Designing a minibinder against an NADH-flavin reductase

The starting design is a 93-residue minibinder with one strand and three helices, set against an NADH-flavin reductase from Actinomycetes. The target sequence may represent just one domain of the enzyme.

Target: MITATRPPRGREEELASAARGLLAGLAGSGVRLLVVGGAGSLTVPGSGGRLLVDDPACVPAGWRDIALGGVGQLDVFRAEEQVDWAYVSPPAVLEPGTRTGRYRLGRDELLVGADGSSMISMEDLAVALVDEAGTGRFRRERFTVVTG

Starting design: MKIYIVLFFFPYKLMAELNKLYELIYKELKKIYKDDKKGLEFFENSMFKLHKPLFEKYEKLKKEGFSEEEIEDILAEEQKEIQKKVIKNIKNQ

Folding the sequences together gives this model.
């Protein structure tokens, strides 16, 4: 329920400080927190652990600093022990499209389909988020999701 | 169980697309929690009422020809204040 837009250039560390403020504010509240964050901390399939942020085909150079900010943001959530958070990393492509109601879940590796694409429609992301809010599959974990 | 969906960072998308995602989430919440009028009202207040001036100012600045980077610099402090208000509203519920 909190909008965290892009921080100004050169201030990408504010993603981490905003996450700390949110977690401190929610400590002891008993709420469950769902965060849509960045994809830069996902691993490239078949790469032996190379991050998307380190692959210019996935994260172009102009986006690298903000993607690193998102990696640092996830590190803040991973250190959290009191708030019941779940962190969603979008796949490579997140765009308006069609609500299919069908999606696949993963954890730390970028999901790709049989056609080599990695995408979710905004409509299906909304479905997946609301479903996770009700099911509680990913407690204090990062997950990712694609349409299909 | 109280459920909060927070869009902290959207590195590949513009603020206008973030507003669309909020609308889609609300649409899904209404389908599942249609009988929880207080919960839906809280979401609407936290997502739409608090963020509405921010999205309106964004559209105005875009129409006036500011770049996305200029707009994000201009709106940065307003975004922080909205986060504080949302956290306060969550604690008061």
């Amino acid at each position: 329920m909190i909008t965290a837009t892009r921080p100004p250039r050169g201030r990408e560390e504010e993603l981490a400080s905003a996450a700390r403020g949110l977690l401190a504010g929610l400590a002891g509240s008993g709420v469950r927190l769902l965060v849509v964050g960045g994809a830069g901390s996902l691993t490239v399939p078949g790469s032996g652990g190379r991050l998307l942020v380190d692959d210019p085909a996935c994260v172009p150079a102009g986006w690298r600093d903000i993607a690193l900010g998102g990696v640092g943001q996830l590190d803040v959530f991973r250190a959290e022990e009191q708030v019941d958070w779940a962190y969603v990393s979008p796949p490579a492509v997140l765009e308006p499209g069609t609500r299919t109601g069908r999606y696949r879940l993963g954890r730390d590796e970028l999901l790709v389909g049989a056609d080599g694409s990695s995408m979710i429609s905004m409509e299906d992301l909304a479905v997946a988020l609301v479903d996770e809010a009700g099911t509680g599959r990913f407690r204090r974990e990062r997950f990712t999701v694609v349409t299909g | 169980m109280k459920i909060y969906i927070v869009l902290f960072f959207f590195p590949y998308k513009l603020m206008a697309e973030l507003n669309k995602l909020y609308e889609l989430i609300y649409k899904e919440l209404k389908k599942i929690y249609k009988d929880d009028k207080k919960g839906l009202e809280f979401f609407e207040n936290s997502m739409f009422k608090l963020h509405k001036p921010l999205f309106e100012k964004y559209e105005k600045l875009k129409k006036e020809g500011f770049s996305e980077e200029e707009i994000e610099d201009i709106l940065a402090e307003e975004q922080k204040e909205i986060q504080k208000k949302v956290i306060k509203n969550i604690k008061n519920q």

The binder's strand pairs, backbone to backbone, with the target strand running from Arg32 to Val36. Its first helix lies along the target helix spanning Met122 to Val130. Its second and third helices meet the target's N-terminal segment, and the third also reaches target Leu22, Gly25 and Leu26.

All structures and binding outcomes here are a model's predictions, with nothing measured in the lab. Each mutant is built on and compared with the template, meaning the best design so far.

Mutant 1 changes tyrosine 22 to glutamine in the first helix, where the tyrosine rests on target Thr3 and hydrogen bonds to it and to the Ile2 backbone. The substitution is predicted to be harmless, though no gain, and the template stays. Glutamine touches target Ile2 and keeps the bond to its backbone, suggesting that the ring is dispensable in this setting.

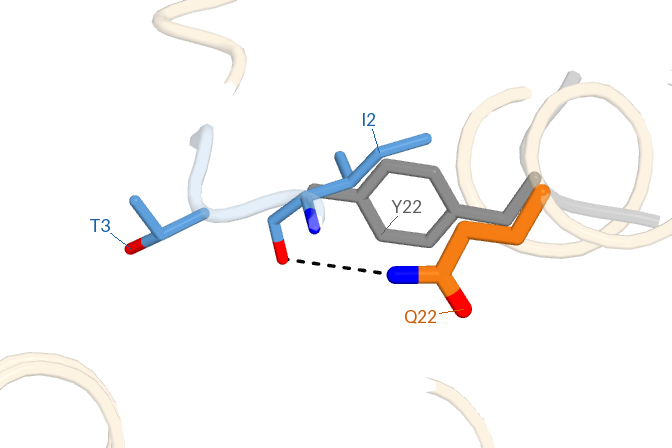
Tyrosine 22 to glutamine, with the old side chain in gray, the new one in orange, and target Ile2 and Thr3 in blue. These views use one predicted model apiece and draw its polar contacts as dashes; some don't hold up in repeat predictions, and the text doesn't count them.

Mutant 2 changes isoleucine 32 to glutamine at the end of the first helix, where the isoleucine only grazes target Val130 and Asp131. It scores above the starting design and becomes the template. Glutamine sits against target Val130 and hydrogen bonds to Asp131, while binder Tyr33 also reaches that valine. An amide probably suits this spot because it offers the acid a partner, which isoleucine cannot do.

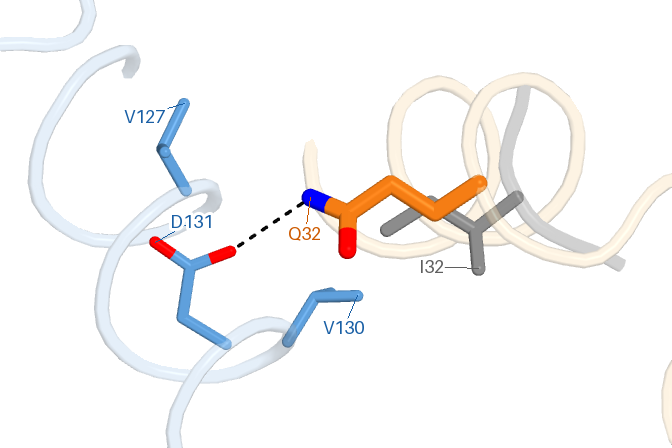
Isoleucine 32 to glutamine, beside target Val127, Val130 and Asp131.

Mutant 3 combines isoleucine 3 to valine and phenylalanine 8 to glutamate in the strand with leucine 21 to methionine in the first helix. In the template, Ile3 has no lasting contact, Phe8 touches target Val36, and Leu21 touches target Leu125. The combination is predicted to be advantageous, and all three substitutions join Gln32 in the template. The binder shifts, with Val3 bonding to the backbone of target Met1 and contacting Leu34 and Ala133. Glu8 hydrogen bonds to target Thr5 and Gln73, Met21 spans target Met122, Leu125 and Ala126, and binder Tyr4 gains a hold on the target's N-terminus. Polar partners for the glutamate and the reach of methionine may both help, but their effects cannot be separated.

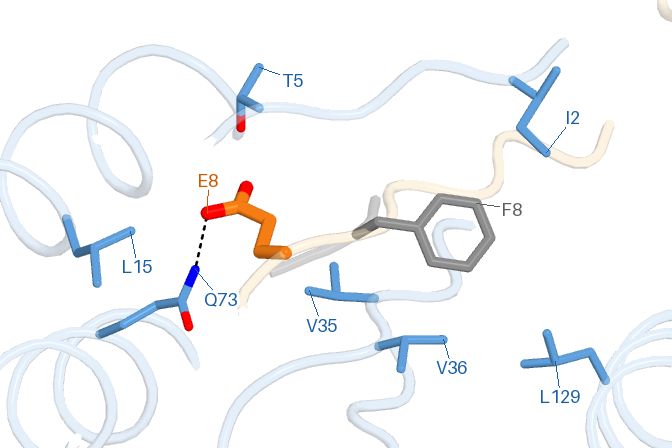
Phenylalanine 8 to glutamate, among target residues including Thr5, Val36 and Gln73.

Mutant 4 changes phenylalanine 9 to leucine and phenylalanine 10 to arginine in the loop after the strand, plus lysine 20 to isoleucine in the first helix. Phe9 brushes target Val36, Phe10 has no stable partner, and Lys20 lies against target Pro96 and Met122. This set scores below the template. The new loop residues make only glancing contacts, Ile20 loses target Pro96, and the strand's hold on the target's N-terminus loosens. Any of the three could be responsible.

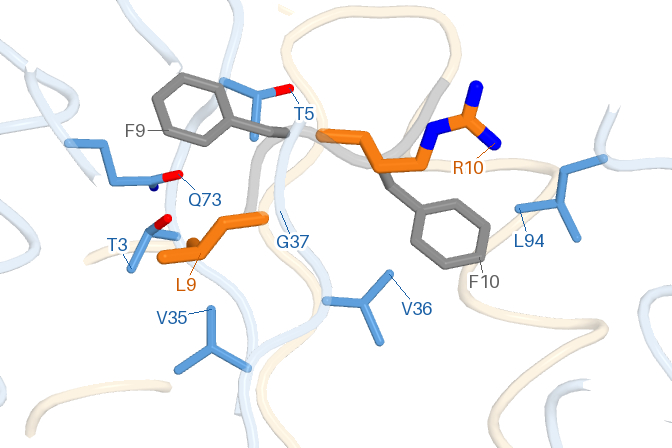
Phenylalanine 9 to leucine and phenylalanine 10 to arginine near target Thr5, Val36 and Leu94, with the old binder laid onto the new pose.

Mutant 5 returns valine 3 to isoleucine, at a strand position touching target Leu34 and Ala133. Predicted affinity is about unchanged, so valine stays. Isoleucine keeps target Ala133 and the backbone bond to Met1 but loses Leu34. Either branched side chain seems to serve, which suggests that valine was not the main source of the gain in mutant 3.

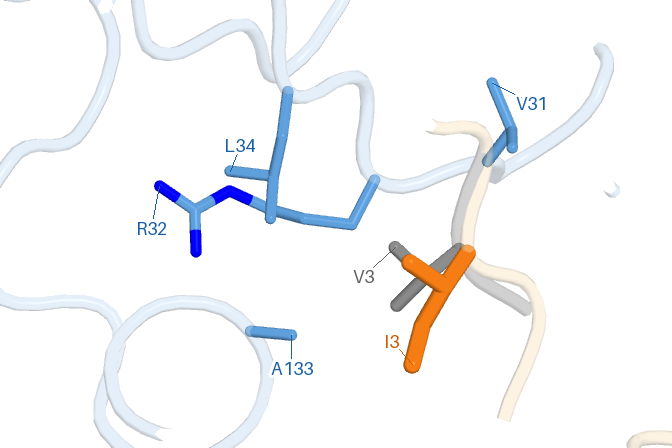
Valine 3 to isoleucine, with target Val31, Arg32, Leu34 and Ala133.

Mutant 6 changes proline 11 to valine, at a loop position with no persistent target contact. The substitution is expected to reduce affinity. Valine skims target Ala4, Thr5 and Gly37, but the binder moves and its strand loses backbone bonds to target Met1 and Arg32. Proline restricts backbone motion, so it may help by shaping the loop that positions the strand.

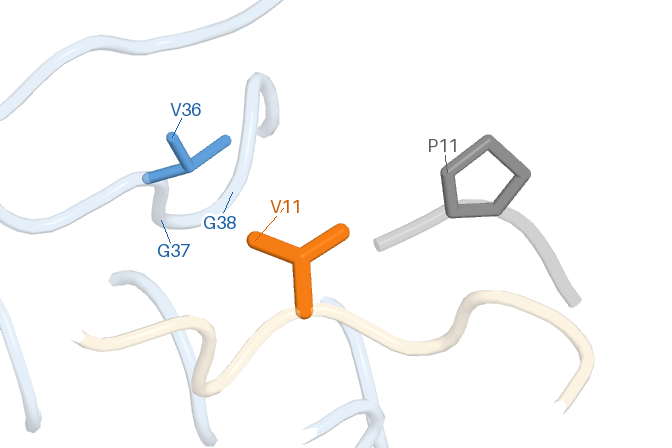
Proline 11 to valine near target Val36, Gly37 and Gly38, with the old binder overlaid on the new pose.

Mutant 7 changes leucine 7 to phenylalanine in the strand, serine 46 to asparagine in the second helix and glutamate 68 to aspartate in the third. Leu7 touches target Ile2 and Val36, Ser46 touches target Met1 and bonds to the Ile2 backbone, and Glu68 has no regular partner. Together they are predicted to be harmful. Phe7 adds target Ala4 and Leu129, Asn46 loses serine's hydrogen bond, and Asp68 remains unengaged. The lost bond or crowding by the ring may outweigh the added contact.

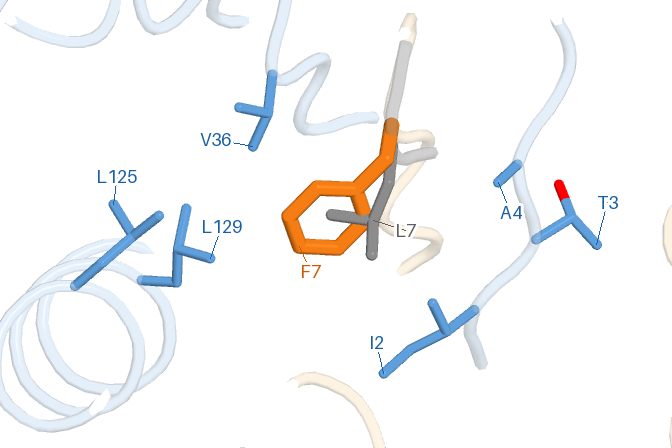
Leucine 7 to phenylalanine, among target residues including Ile2, Ala4, Val36 and Leu129.

Mutant 8 changes glutamate 8 to tyrosine, phenylalanine 9 to isoleucine and, in the third helix, glutamine 79 to tyrosine. Glu8 hydrogen bonds to target Thr5 and Gln73, Phe9 grazes target Val36, and Gln79 bonds to the backbone of target Ala4. The mutant scores below the template. Tyr8 settles against target Leu15, Val35, Gln73 and Phe77, while Ile9 and Tyr79 find no firm contact. The new packing perhaps fails to repay the side-chain hydrogen bonds lost at positions 8 and 79.

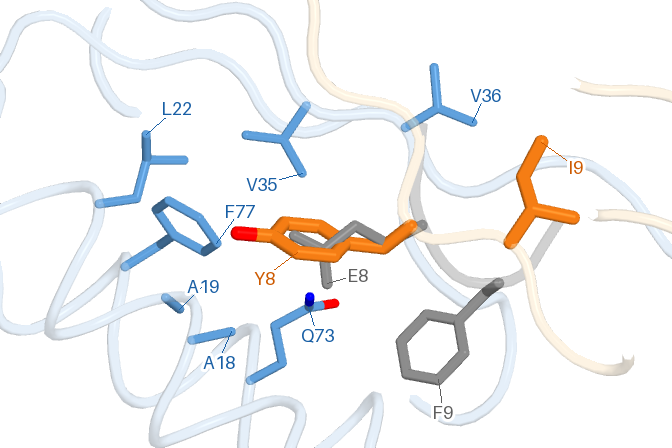
Glutamate 8 to tyrosine and phenylalanine 9 to isoleucine, near target Val35, Val36, Gln73 and Phe77.

Mutant 9 changes valine 3 to isoleucine, glutamine 32 to isoleucine and, in the second helix, methionine 47 to asparagine. On the target, the valine touches Leu34 and Ala133, the glutamine Val130 and Asp131, and the methionine Ile2. The set is predicted to be tolerated, without displacing the template. In a shifted pose, the bond to target Asp131 disappears while Asn47 bonds to the backbone of target Met1. New contacts may offset the loss of Gln32, which was helpful on its own.

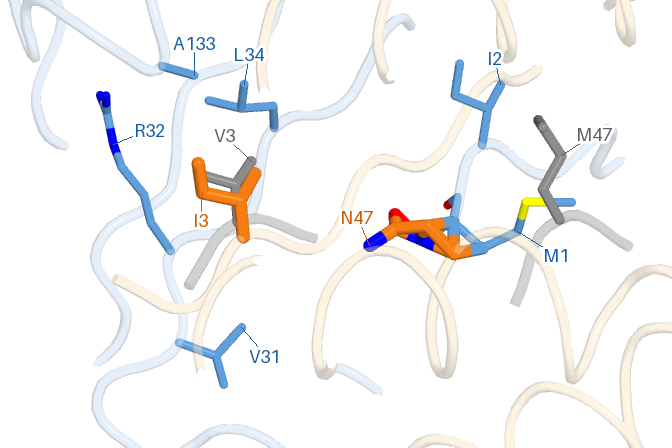
Valine 3 to isoleucine and methionine 47 to asparagine, near target Met1, Ile2, Leu34 and Ala133.

Mutant 10 changes tyrosine 4 to isoleucine and isoleucine 5 to leucine in the strand, with phenylalanine 10 to isoleucine in the loop. Tyr4 nestles among target Met1, Ile2, Leu22, Leu26 and Leu33 and hydrogen bonds to Thr3. Ile5 touches target Ile2 and Leu34, and Phe10 is unengaged. The result is predicted to be severely damaging. Positions 4 and 5 keep their backbone pairing and Ile10 gains a backbone bond to target Arg6, but Ile4 loses target Ile2, Thr3 and Leu22 while adding Val31. Losing tyrosine's broad ring and hydroxyl is a plausible cause, though it is not tested alone.

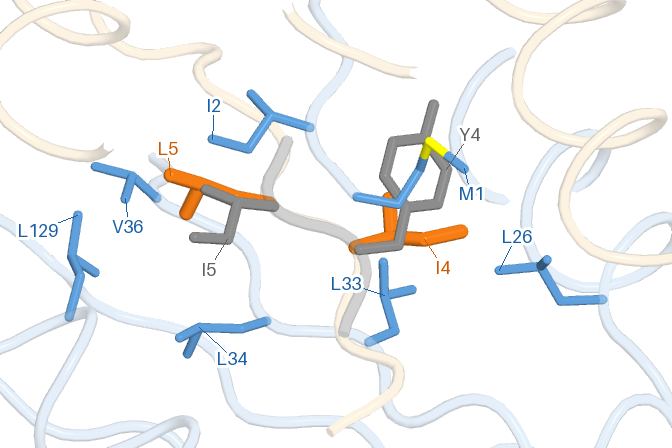
Tyrosine 4 to isoleucine and isoleucine 5 to leucine, near target Met1, Ile2, Leu26, Leu33 and Leu34.

Mutant 11 changes methionine 21 to glutamate and isoleucine 25 to valine in the first helix, and histidine 51 to tyrosine in the second. Met21 and Ile25 together cover target Met122, Leu125, Ala126 and Leu129, while His51 touches target Thr3. It scores far below the template. Glu21 bonds to the backbone of target Ala126 but still lies against Met122 and Leu125, the shorter Val25 loses target Leu129, and Tyr51 stays on target Thr3. Placing a charge on a hydrophobic surface while thinning the packing beside it is probably costly.

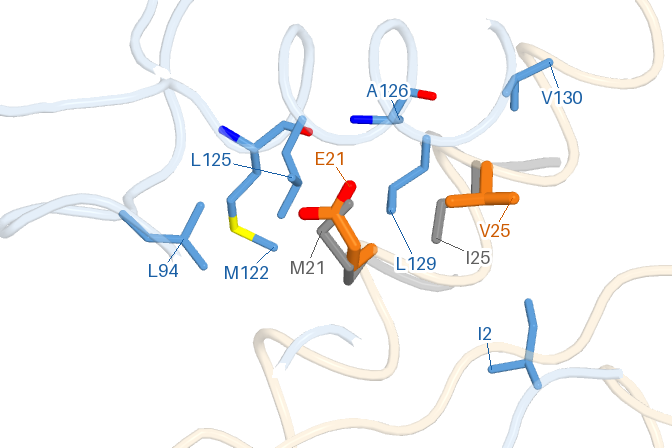
Methionine 21 to glutamate and isoleucine 25 to valine, facing target Met122, Leu125, Ala126 and Leu129.

Mutant 12 changes isoleucine 5 to valine, phenylalanine 10 to isoleucine and, early in the first helix, leucine 14 to isoleucine. Ile5 contacts target Ile2 and Leu34, Phe10 has no settled partner, and Leu14 touches target Arg6. These substitutions are expected to reduce affinity. Those side-chain contacts survive and Ile10 again bonds to target Arg6, but Val5 trades its backbone bond with target Thr3 for one with Leu34. Binder Tyr4 also loses target Ile2 and Thr3, so altered strand pairing may be the cost.

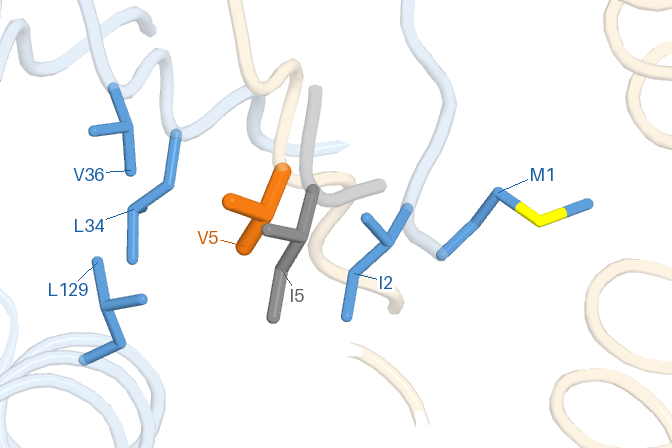
Isoleucine 5 to valine, with target Met1, Ile2, Leu34, Val36 and Leu129.

Mutant 13 changes isoleucine 87 to asparagine, where the third helix presses against target Leu22, Gly25 and Leu26. This single substitution is predicted to be very harmful. Asparagine retains only a faint contact with target Leu22, and the binder's strand loses bonds to the target's N-terminus. The leucines offer an amide no side-chain hydrogen bonds, so this patch probably needs a hydrophobic anchor.

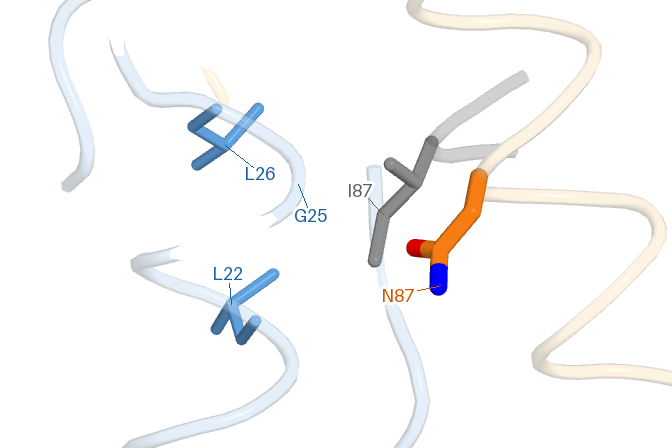
Isoleucine 87 to asparagine, opposite target Leu22, Gly25 and Leu26.

Mutant 14 changes leucine 24 to glutamate in the first helix, where leucine touches target Met122 and Glu123. It scores about level with the template and is not kept. Glu24 sits near the like charge of target Glu123, but binder Lys20 forms a salt bridge with that same target residue. The attraction may balance the repulsion.

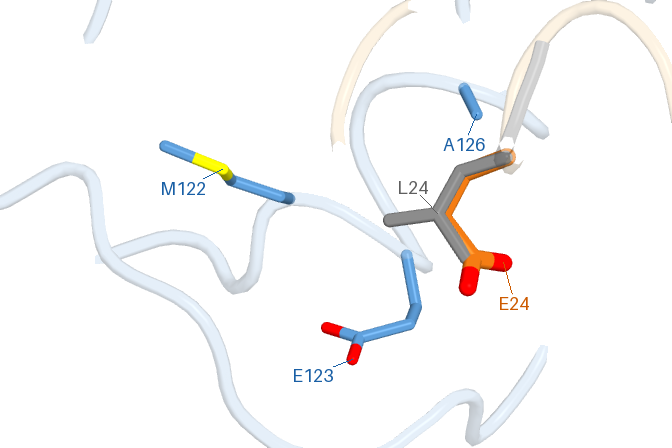
Leucine 24 to glutamate, beside target Met122, Glu123 and Ala126.

Mutant 15 changes valine 86 to phenylalanine in the third helix, where valine contacts target Met1 and Thr3. The larger residue is predicted to be damaging. The ring keeps target Met1 and reaches Leu22, but the pose shifts, and binder Val3 and Tyr4 lose contacts at the target's N-terminus. There may be too little room for a ring unless the strand gives way.

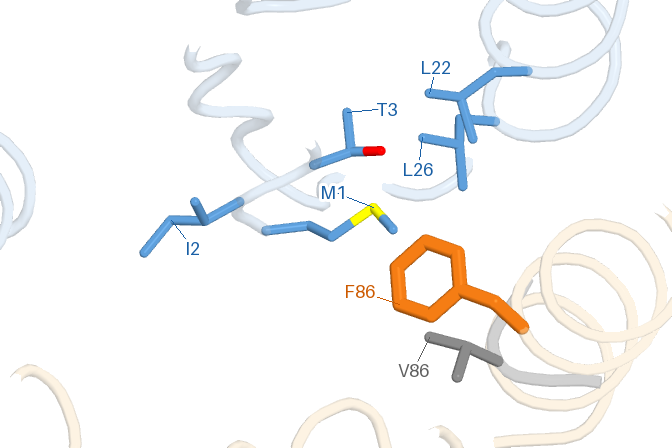
Valine 86 to phenylalanine, with target Met1, Ile2, Thr3, Leu22 and Leu26.

Mutant 16 changes tyrosine 12 to arginine in the loop, where tyrosine touches target Trp63 and makes a backbone hydrogen bond to Arg6. The swap is predicted to be harmless, and the template is unchanged. Arginine gives up both interactions and lies against target Arg6 and Arg9, despite their shared positive charge. The contacts do not explain why this is tolerated.

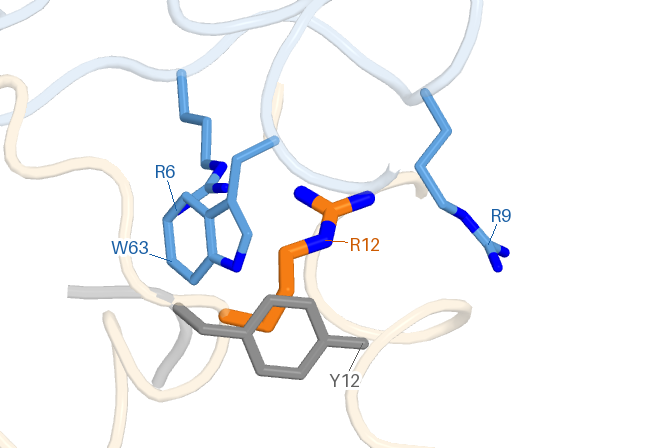
Tyrosine 12 to arginine, near target Arg6, Arg9 and Trp63.

Mutant 17 changes isoleucine 5 to leucine, phenylalanine 9 to tyrosine and, in the second helix, phenylalanine 43 to isoleucine. Ile5 pairs with the backbone of target Met1 and Thr3 and touches Ile2 and Leu34. Phe9 brushes target Val36, and Phe43 covers target Met1 and Ile2. The combination scores below the template. Tyr9 finds target Leu94, but Leu5 keeps only target Leu34 and Ile43 loses steady contact. A looser hold on the target's N-terminus is the likely reason.

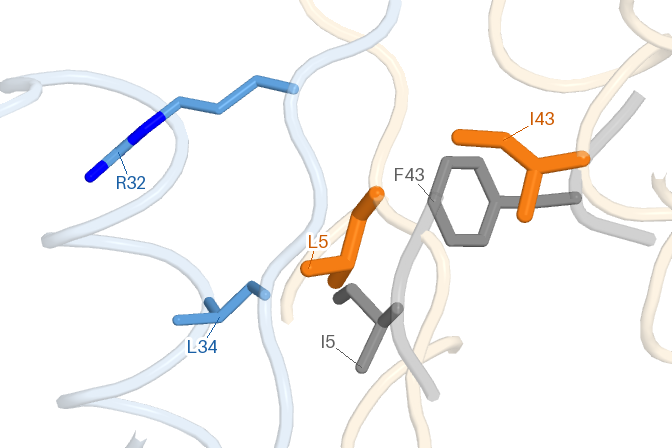
Isoleucine 5 to leucine and phenylalanine 43 to isoleucine, with target Arg32 and Leu34 and the old binder laid onto the new pose.

The best design overall is mutant 3, which scores above the start and has a confidently predicted interface. It carries isoleucine 3 to valine, phenylalanine 8 to glutamate, leucine 21 to methionine and isoleucine 32 to glutamine.

Final design: MKVYIVLEFFPYKLMAELNKMYELIYKELKKQYKDDKKGLEFFENSMFKLHKPLFEKYEKLKKEGFSEEEIEDILAEEQKEIQKKVIKNIKNQ

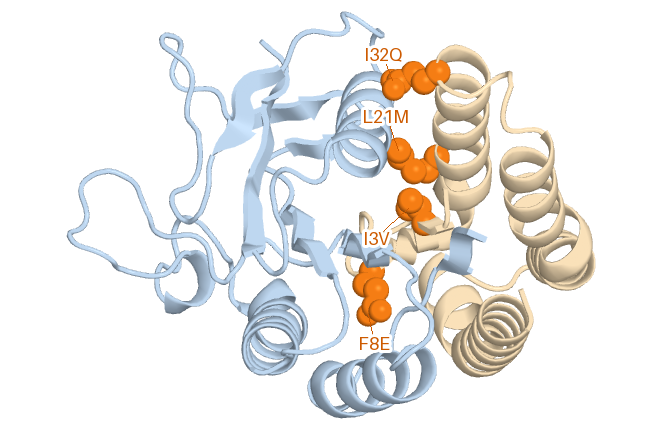
The whole final complex, with the target in pale blue, the binder in pale orange and the side chains that differ from the start as orange spheres.

The predictions favor a binder strand that pairs with both the target's Arg32 to Val36 strand and its N-terminus. That strand accepts valine or isoleucine at position 3 and fares best with tyrosine at 4, isoleucine at 5, leucine at 7 and a hydrogen-bonding glutamate at 8, although the evidence for those four comes from combined substitutions. Proline is preferred to valine at 11, even without a steady contact of its own.

On the binder's helices, the predictions favor hydrophobic side chains against the target's hydrophobic patches. Ile87, facing target Leu22 and Leu26, is the clearest case, and Met21 and Ile25, along target Met122 to Leu129, probably play a similar part. Position 86 suits a compact side chain, position 32 suits an amide that can reach target Asp131, and positions 12 and 24 tolerate charge. The changes to avoid are a polar residue at 87, a bulky ring at 86, probably a charge at 21, and substitutions that loosen the hold on the target's N-terminus without making up for it.